Designing a minibinder against the RNA methyltransferase RlmB

The target was RlmB from Pseudomonadota, the enzyme that methylates a guanosine ribose in 23S rRNA.

Target sequence: MKLSKLYGLHSVQAALDYSPGKIQQAWLDSGRQDKRLNQLSEDLLALGITPEKVDKKRLDRLADGSNHQGIVIAVEMPGELTEHELKTAVENLNEPALFLVLDNIQDPHNLGACLRTADATRVHGVIITKDKATGITPTVCKVASGAAETVPVYQVTNLSRTLRWLKDEGLWIIGAAGETADVLYKTDFTVPMALVMGAEGTGLRRLTKDHCDMLVAVPMLGQVDSLNVSVATGVLLYEVLRQRHYR

Starting binder, a 66-residue helical minibinder: DIAAKHGLTERQVEMARRNMRWVLERYREDFGAEFRDVEEMEAYMRERGFKLTPFPRDVLEAVLAE

Predicted structure:
């Protein structure tokens, strides 16, 4: 657990809804008399958190230049791990690697559900990008049902470089794609691997596909041409689990 | 030196050897598959849908010689 800064009306409301007991501090803009800010202040007071009233310049510094909309809070949450910690984790494995890579997954509900499945299937870690991705938020923690505390989540800045490094360490990179990919049930998932899932609708970016040793697909026999990314992740990770432990 | 030839660290080569040993042990135990040389192993893996092995050929040759 670490202390993370959250800012803006939406993020603060989500923390009140899903992680009220984890809120440690709050700061409010002394120069604003907004009914929404007043309501948030009352909700914080009801939890025993007395917001410190500060000027806009101090809020700007607390939010590191981001749009705070007049409110910042400090919340205890599981933290993302670093690229160095990922390298150490890969180096220290004593069994065939299984990493889940989420490329361009921005919906916290999808990340939370993927973390829950990763926990259930004994994934060694989940890799997300710093940009174009959700991080660990109160919503993610709620949806993950404790998995945000048990599954290591690594945040990387350059996915292509990370995938190249994983290959250099001897992992196969297996990407989920719907177009010309092989059916997942005929794929060997017992090799050391990273499973790469892309955004709904757009799928894996071309550069990411170029790093894959293989593309796999979930069979689609009806008129719908794709599954929600968290559902597809569940199908794939449970086939990995079946092959590794129930074959 | 295999590491210098492929632009890898010595540690990355050892990691690749370890990972390949796991794959070879799994194939032997689960499928009765053993390989005399790299060409046999690559053909077997390609038949299972892998584009190319991520391992340098020299690492594969060394592991198969064990």
């Amino acid at each position: 657990m670490k202390l993370s800064k959250l800012y803006g009306l939406h993020s603060v409301q989500a923390a009140l809804d899903y992680s009220p007991g984890k809120i440690q501090q709050a700061w409010l803009d002394s120069g604003r008399q907004d009914k929404r800010l007043n309501q948030l202040s009352e909700d914080l007071l009801a939890l025993g958190i007395t917001p410190e009233k500060v000027d806009k310049k101090r809020l700007d510094r607390l939010a590191d230049g981001s749009n705070h909309q007049g409110i910042v809070i400090a919340v205890e949450m599981p933290g993302e791990l670093t690229e160095h910690e990922l390298k150490t984790a890969v180096e220290n494995l004593n069994e065939p690697a299984l990493f889940l890579v989420l490329d361009n997954i921005q919906d916290p509900h999808n990340l939370g559900a993927c973390l829950r499945t990763a926990d259930a299937t004994r994934v060694h870690g989940v890799i997300i990008t710093k940009d174009k991705a959700t991080g660990i938020t109160p919503t993610v923690c709620k949806v993950a049902s404790g998995a945000a505390e048990t599954v290591p989540v690594y945040q990387v800045t350059n996915l292509s470089r990370t995938l190249r490094w994983l290959k250099d360490e001897g992992l196969w990179i297996i990407g989920a794609a719907g177009e010309t990919a092989d059916v997942l049930y005929k794929t060997d998932f017992t090799v050391p691997m990273a499973l790469v899932m892309g955004a709904e609708g757009t799928g894996l970016r071309r550069l990411t596909k170029d790093h894959c040793d293989m593309l796999v697909a979930v069979p689609m026999l009806g008129q719908v041409d794709s599954l929600n990314v968290s559902v597809a992740t569940g199908v794939l990770l449970y086939e990995v689990l079946r092959q590794r432990h129930y074959r | 030196d295999i590491a210098a030839k492929h632009g890898l660290t010595e540690r990355q080569v050892e990691m690749a050897r370890r990972n390949m040993r796991w794959v070879l042990e799994r194939y032997r135990e689960d499928f009765g598959a053993e390989f005399r040389d790299v060409e046999e192993m690559e053909a077997y893996m390609r038949e299972r849908g892998f584009k190319l092995t991520p391992f340098p050929r020299d690492v594969l040759e060394a592991v198969l010689a064990e």

The site on the target ran from Val90 to Pro96, across a helix end and loop at Lys167 to Leu171, and over a hydrophobic patch of Trp172, Ile174, Val191, Pro192 and Met214. Asp188, Asp213 and the stretch from Gln243 to Arg247 lay around its edges. Throughout, residues numbered 66 or below belong to the binder, and higher numbers belong to the target.

All the structures and binding effects here came from computation, not measurement. Each round was built on and compared with the best design so far, called the current lead.

Round 1. With Y27R and P54V applied, contact with the target was predicted to weaken. Binder Tyr27, in helix 2, had packed against target Asp188 and hydrogen-bonded to it, while Pro54, in helix 4, had rested on Trp172. Arginine might seem a natural partner for aspartate, but the variant had no reliable docked structure in which to check that. Neither substitution could be blamed alone, and the starting design remained the current lead.

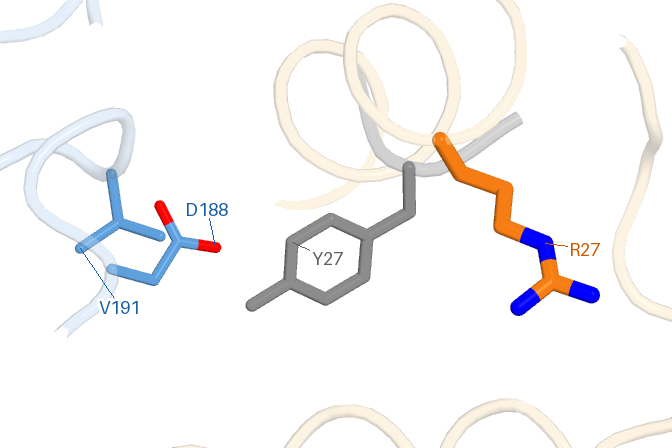
Y27R near target Asp188 and Val191, with the old side chain in gray, the new one in orange and target residues in blue. Dashes in these pictures mark polar contacts in a single prediction; some don't hold up in repeat predictions, and the text doesn't count them.

Round 2. For predicted binding, Q12Y with R48E was very harmful. Binder Gln12, in helix 2, had hydrogen-bonded to Glu169, and Arg48, in helix 3, had only grazed Lys186, Asp188 and Met214. A bulky ring at the first position or a negative charge near Asp188 could each have been unwelcome, but the variant's placement was too uncertain to tell. Both were dropped.

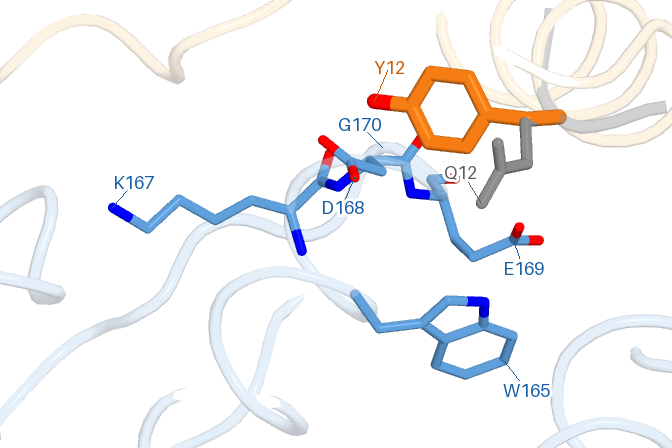
Q12Y, with the variant laid onto the earlier design's pose, beside target Trp165 and Lys167 to Gly170.

Round 3. Introducing H6Y raised the binder's predicted affinity sharply. Neither histidine nor tyrosine at this helix 1 position made steady contact with the target, so the effect was presumably indirect. Elsewhere, binder Ala16 gained a backbone-to-backbone hydrogen bond with Glu169, Arg18 gained a bond to the backbone of Glu91, and Arg48 settled against Asp188. Arg11 and Gln12 let go of Glu169, and Lys51 left Asp213. The tyrosine may have changed how the helices sat together. This became the current lead.

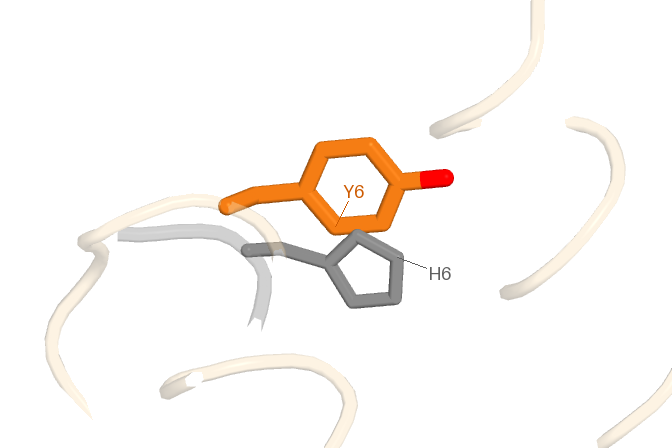
H6Y, with no target residue close enough to be drawn.

Round 4. The V23I form was predicted to grip the target less tightly. Val23, in binder helix 2, had packed against Trp172, Val191 and Pro192. Isoleucine kept Val191 and Pro192 but lost Trp172, as did binder Met20, while Leu52 and Pro56 moved against that ring. The spot seemed so closely fitted that even one extra carbon disturbed the packing. Valine stayed.

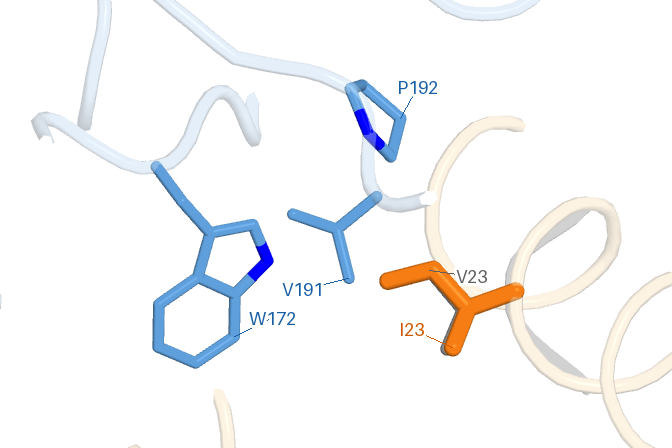
V23I beside target Trp172, Val191 and Pro192.

Round 5. With L8V and F50N in place, binding was expected to weaken greatly. Both sat in binder loops, and valine at 8 still packed on Asp168 as leucine had. Phe50 had covered Trp172, Ile174, Val191, Met214 and Asp188. Asparagine hydrogen-bonded to Asp188 and still reached Met214, but left the rest, and the Ala16 backbone bond also went. Trading a buried aromatic ring for a small polar group was the likelier cause, though it was not tested alone. Neither was kept.

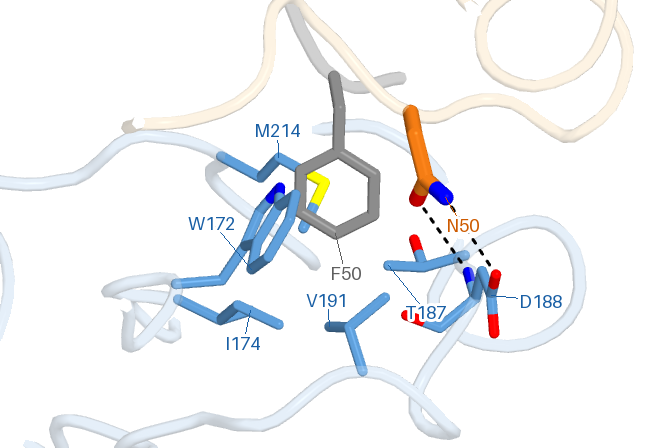
F50N among target Trp172, Ile174, Asp188, Val191 and Met214.

Round 6. F55N was strongly detrimental to modelled binding. Binder Phe55, in helix 4, had lain against Asp168, whereas asparagine only brushed Asp168 and Gly170. Gln12 regained its bond to Glu169, but the bonds from Ala16 to the Glu169 backbone and from Arg18 to the Glu91 backbone disappeared. A broad ring here apparently helped hold helix 2 in position, so the substitution was discarded.

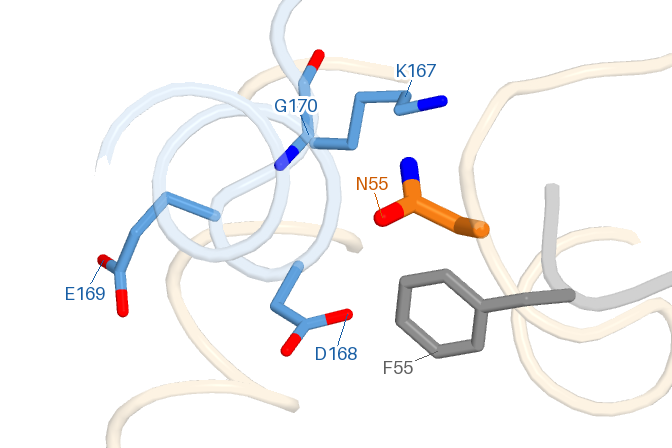
F55N beside target Lys167 to Gly170.

Round 7. Adding E14R and P56K increased the predicted affinity. Position 14, in binder helix 2, had no steady target contact with either side chain. In helix 4, Pro56 had hardly reached Trp172, but lysine packed along Gly170 and Trp172 and hydrogen-bonded to the backbone of Leu171. That suited its chemistry, since a lysine's carbon chain can lie on a ring while its amine reaches a carbonyl. Binder Phe50 also picked up Thr187. The contacts pointed to Lys56, although this round could not separate the substitutions. Both entered the current lead.

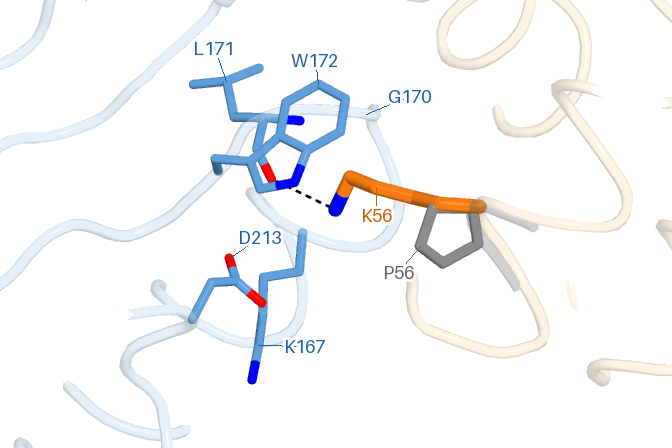
P56K near target Lys167, Gly170, Leu171 and Trp172.

Round 8. The A16R variant was computed to hold the target far less tightly. Ala16 had let binder helix 2 come close enough for its backbone to bond with that of Glu169. Arginine packed on Asp168 and Glu169 and bonded to the Asp168 backbone, but the original bond was lost, along with packing from binder Leu8, Met15 and Phe50. Even beside acidic residues, room seemed to matter more than a positive charge. Alanine was retained.

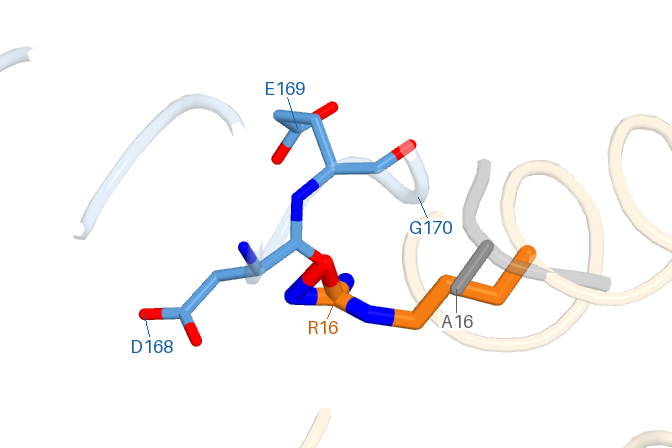
A16R beside target Asp168, Glu169 and Gly170.

Round 9. When R18K and K56L were applied, the modelled interaction weakened. Binder Arg18, in helix 2, had hydrogen-bonded to the backbone at Val90, Glu91 and Leu93, while lysine reached only Leu93. Arginine's broad guanidinium group is better shaped for spanning neighboring carbonyls. Leucine at 56 still packed on Trp172 but lost Gly170 and could not make the Leu171 bond. Either loss could have mattered, and the current lead stood.

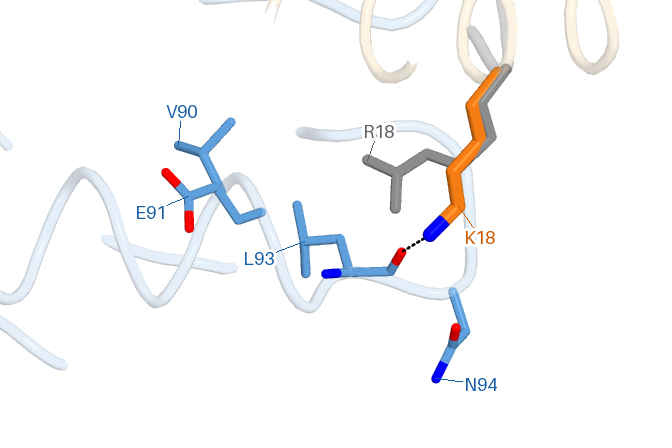
R18K beside target Val90, Glu91, Leu93 and Asn94.

Round 10. For predicted binding, T53R was essentially inconsequential. Thr53, in the binder loop before helix 4, had made only glancing contact with Asp213, and arginine formed a salt bridge to it. A charge pair at the rim probably gained little because water competes for both partners. The substitution was not carried forward.

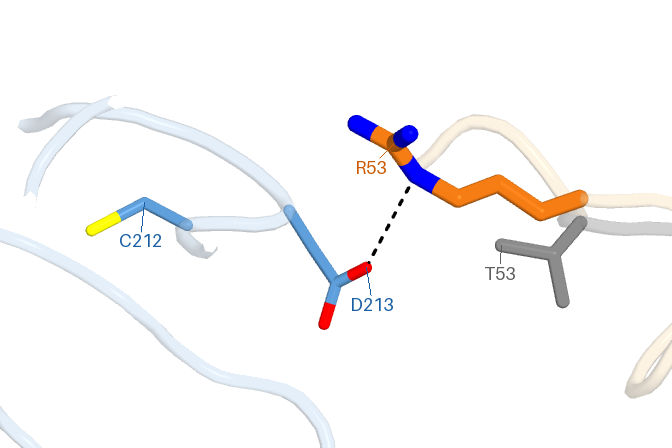
T53R near target Cys212 and Asp213.

Round 11. Introducing A16L and R26F, both in binder helix 2, lowered the expected affinity steeply. Ala16 had made the backbone bond with Glu169, and Arg26 had packed on Thr190 and Arg244 while bonding to the backbone of Gln243 and Arg244. Leucine added bulk at a close approach, and a phenylalanine side chain cannot donate such bonds. With no trustworthy pose for the variant, these explanations remained guesses. Both were rejected.

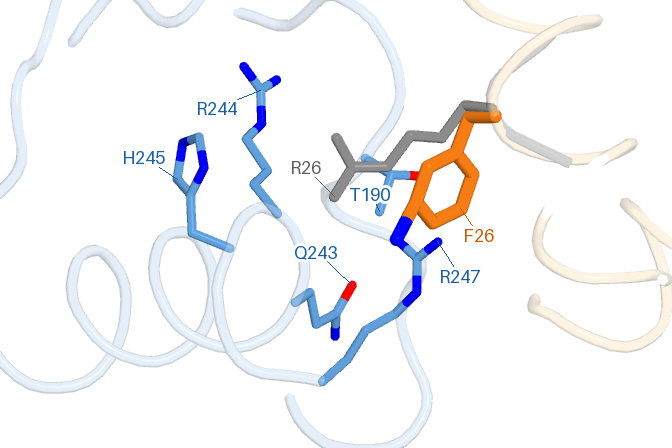
R26F near target Thr190, Gln243, Arg244 and Arg247.

Round 12. The form carrying F31D and F55Y was predicted to grip more tightly. Position 31, in binder helix 2, had no steady target contact before or after. Tyr55 kept phenylalanine's packing on Asp168 and added a hydrogen bond to that residue's backbone, though Phe50 lost Thr187. Unlike asparagine in round 6, tyrosine offered a polar group without giving up the ring. That plausibly explained the gain, but Asp31 may also have contributed. This variant became the current lead.

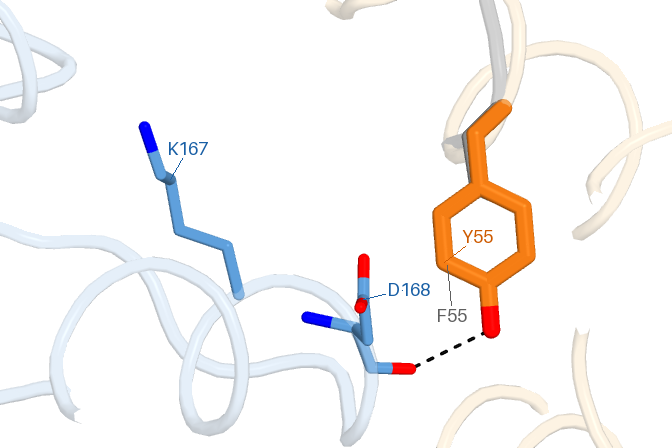
F55Y beside target Lys167 and Asp168.

Round 13. With A16L and M45L applied, binding was expected to fall off badly. Leu16 packed on Glu169 in place of alanine's backbone bond. Binder Met45, in helix 3, had reached Trp172, but the shorter, branched leucine made no steady contact. Tyr55 shifted its bond from the backbone of Asp168 to the side chain, and Arg11 paired with Glu169 again. Crowding at 16 and lost reach at 45 were both plausible causes, and neither substitution was kept.

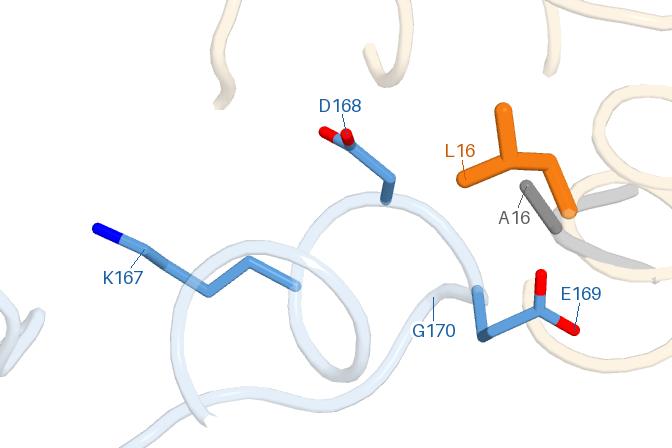
A16L beside target Lys167 to Gly170.

Round 14. K56P was highly damaging to predicted binding. In the current lead, Lys56 had bonded to the backbone of Lys167 and Leu171 and packed on Gly170 and Trp172. Proline made no steady contact, and the bonds from binder Ala16 and Tyr55 to the target backbone vanished too. Arg11 and Arg14 found salt bridges with Glu169 and Glu91 respectively, which did not compensate. Because Arg14 was still present, this reversal showed that Lys56 mattered in its own right, and it stayed.

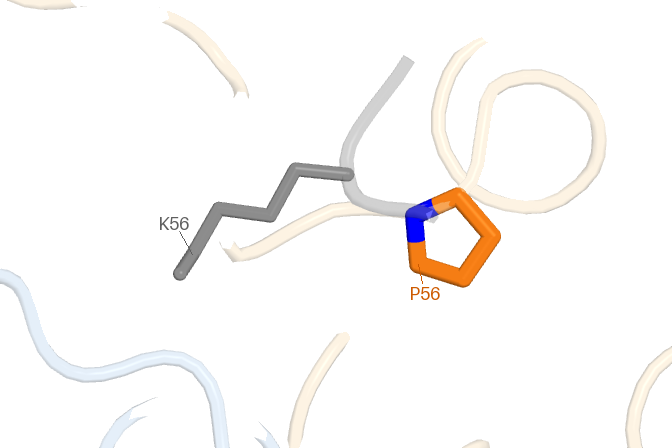
K56P, with the old binder laid onto the new pose and no target residue close enough to be drawn.

Round 15. Putting A16L and R26L into the binder greatly reduced its computed affinity. Leu16 packed on Asp168, Glu169 and Gly170 but again lacked the backbone bond. Leu26 kept Thr190 while losing arginine's hold on Gln243 and Arg244. Binder Tyr55 lost its bond to the Asp168 backbone, and Arg11 moved close to the like-charged Lys87. The blame could not be divided, although every larger residue tried at 16 had come with a steep decline. The current lead was unchanged.

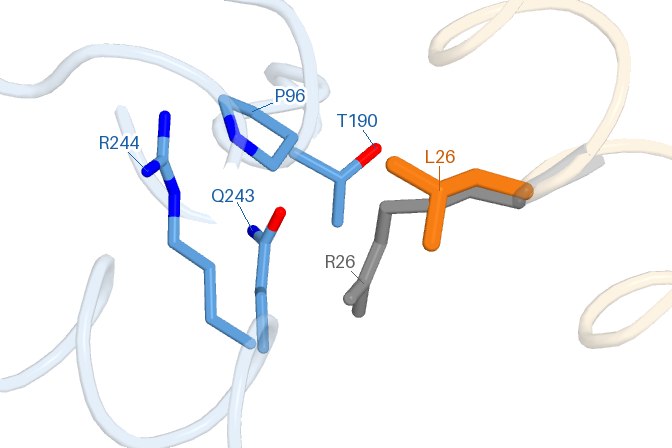
R26L near target Pro96, Thr190, Gln243 and Arg244.

The best design overall came from round 12 and carried H6Y, E14R, F31D, F55Y and P56K. It had a confidently modelled interface and was predicted to bind far better than the start.

Final sequence: DIAAKYGLTERQVRMARRNMRWVLERYREDDGAEFRDVEEMEAYMRERGFKLTPYKRDVLEAVLAE

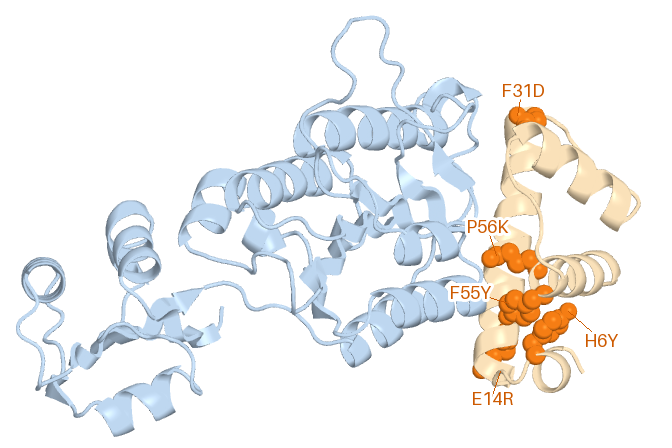
The final complex, with the target in pale blue, the binder in pale orange and the side chains that differ from the start as orange spheres.

The predictions favored a closely fitted hydrophobic center on target Trp172 and its neighbors, made from an aromatic Phe50 and a compact Val23, supported by Met20, Met45 and Leu52. Around it, they favored hydrogen bonds to exposed target backbone: Arg18 at Val90, Glu91 and Leu93, Arg26 at Gln243 and Arg244, Tyr55 at Asp168, and a long, amine-tipped Lys56 at Lys167 and Leu171. A small alanine at 16 allowed the close approach to Glu169, Tyr27 held Asp188, and Tyr6 helped without steadily touching the target. The predictions argued against adding bulk at 16 or 23, putting proline at 56, or swapping the ring at 55 for a small polar group. Less certainly, since those substitutions came in pairs, they argued against replacing Phe50, Arg18 or Arg26. An extra salt bridge at the rim offered no clear predicted gain.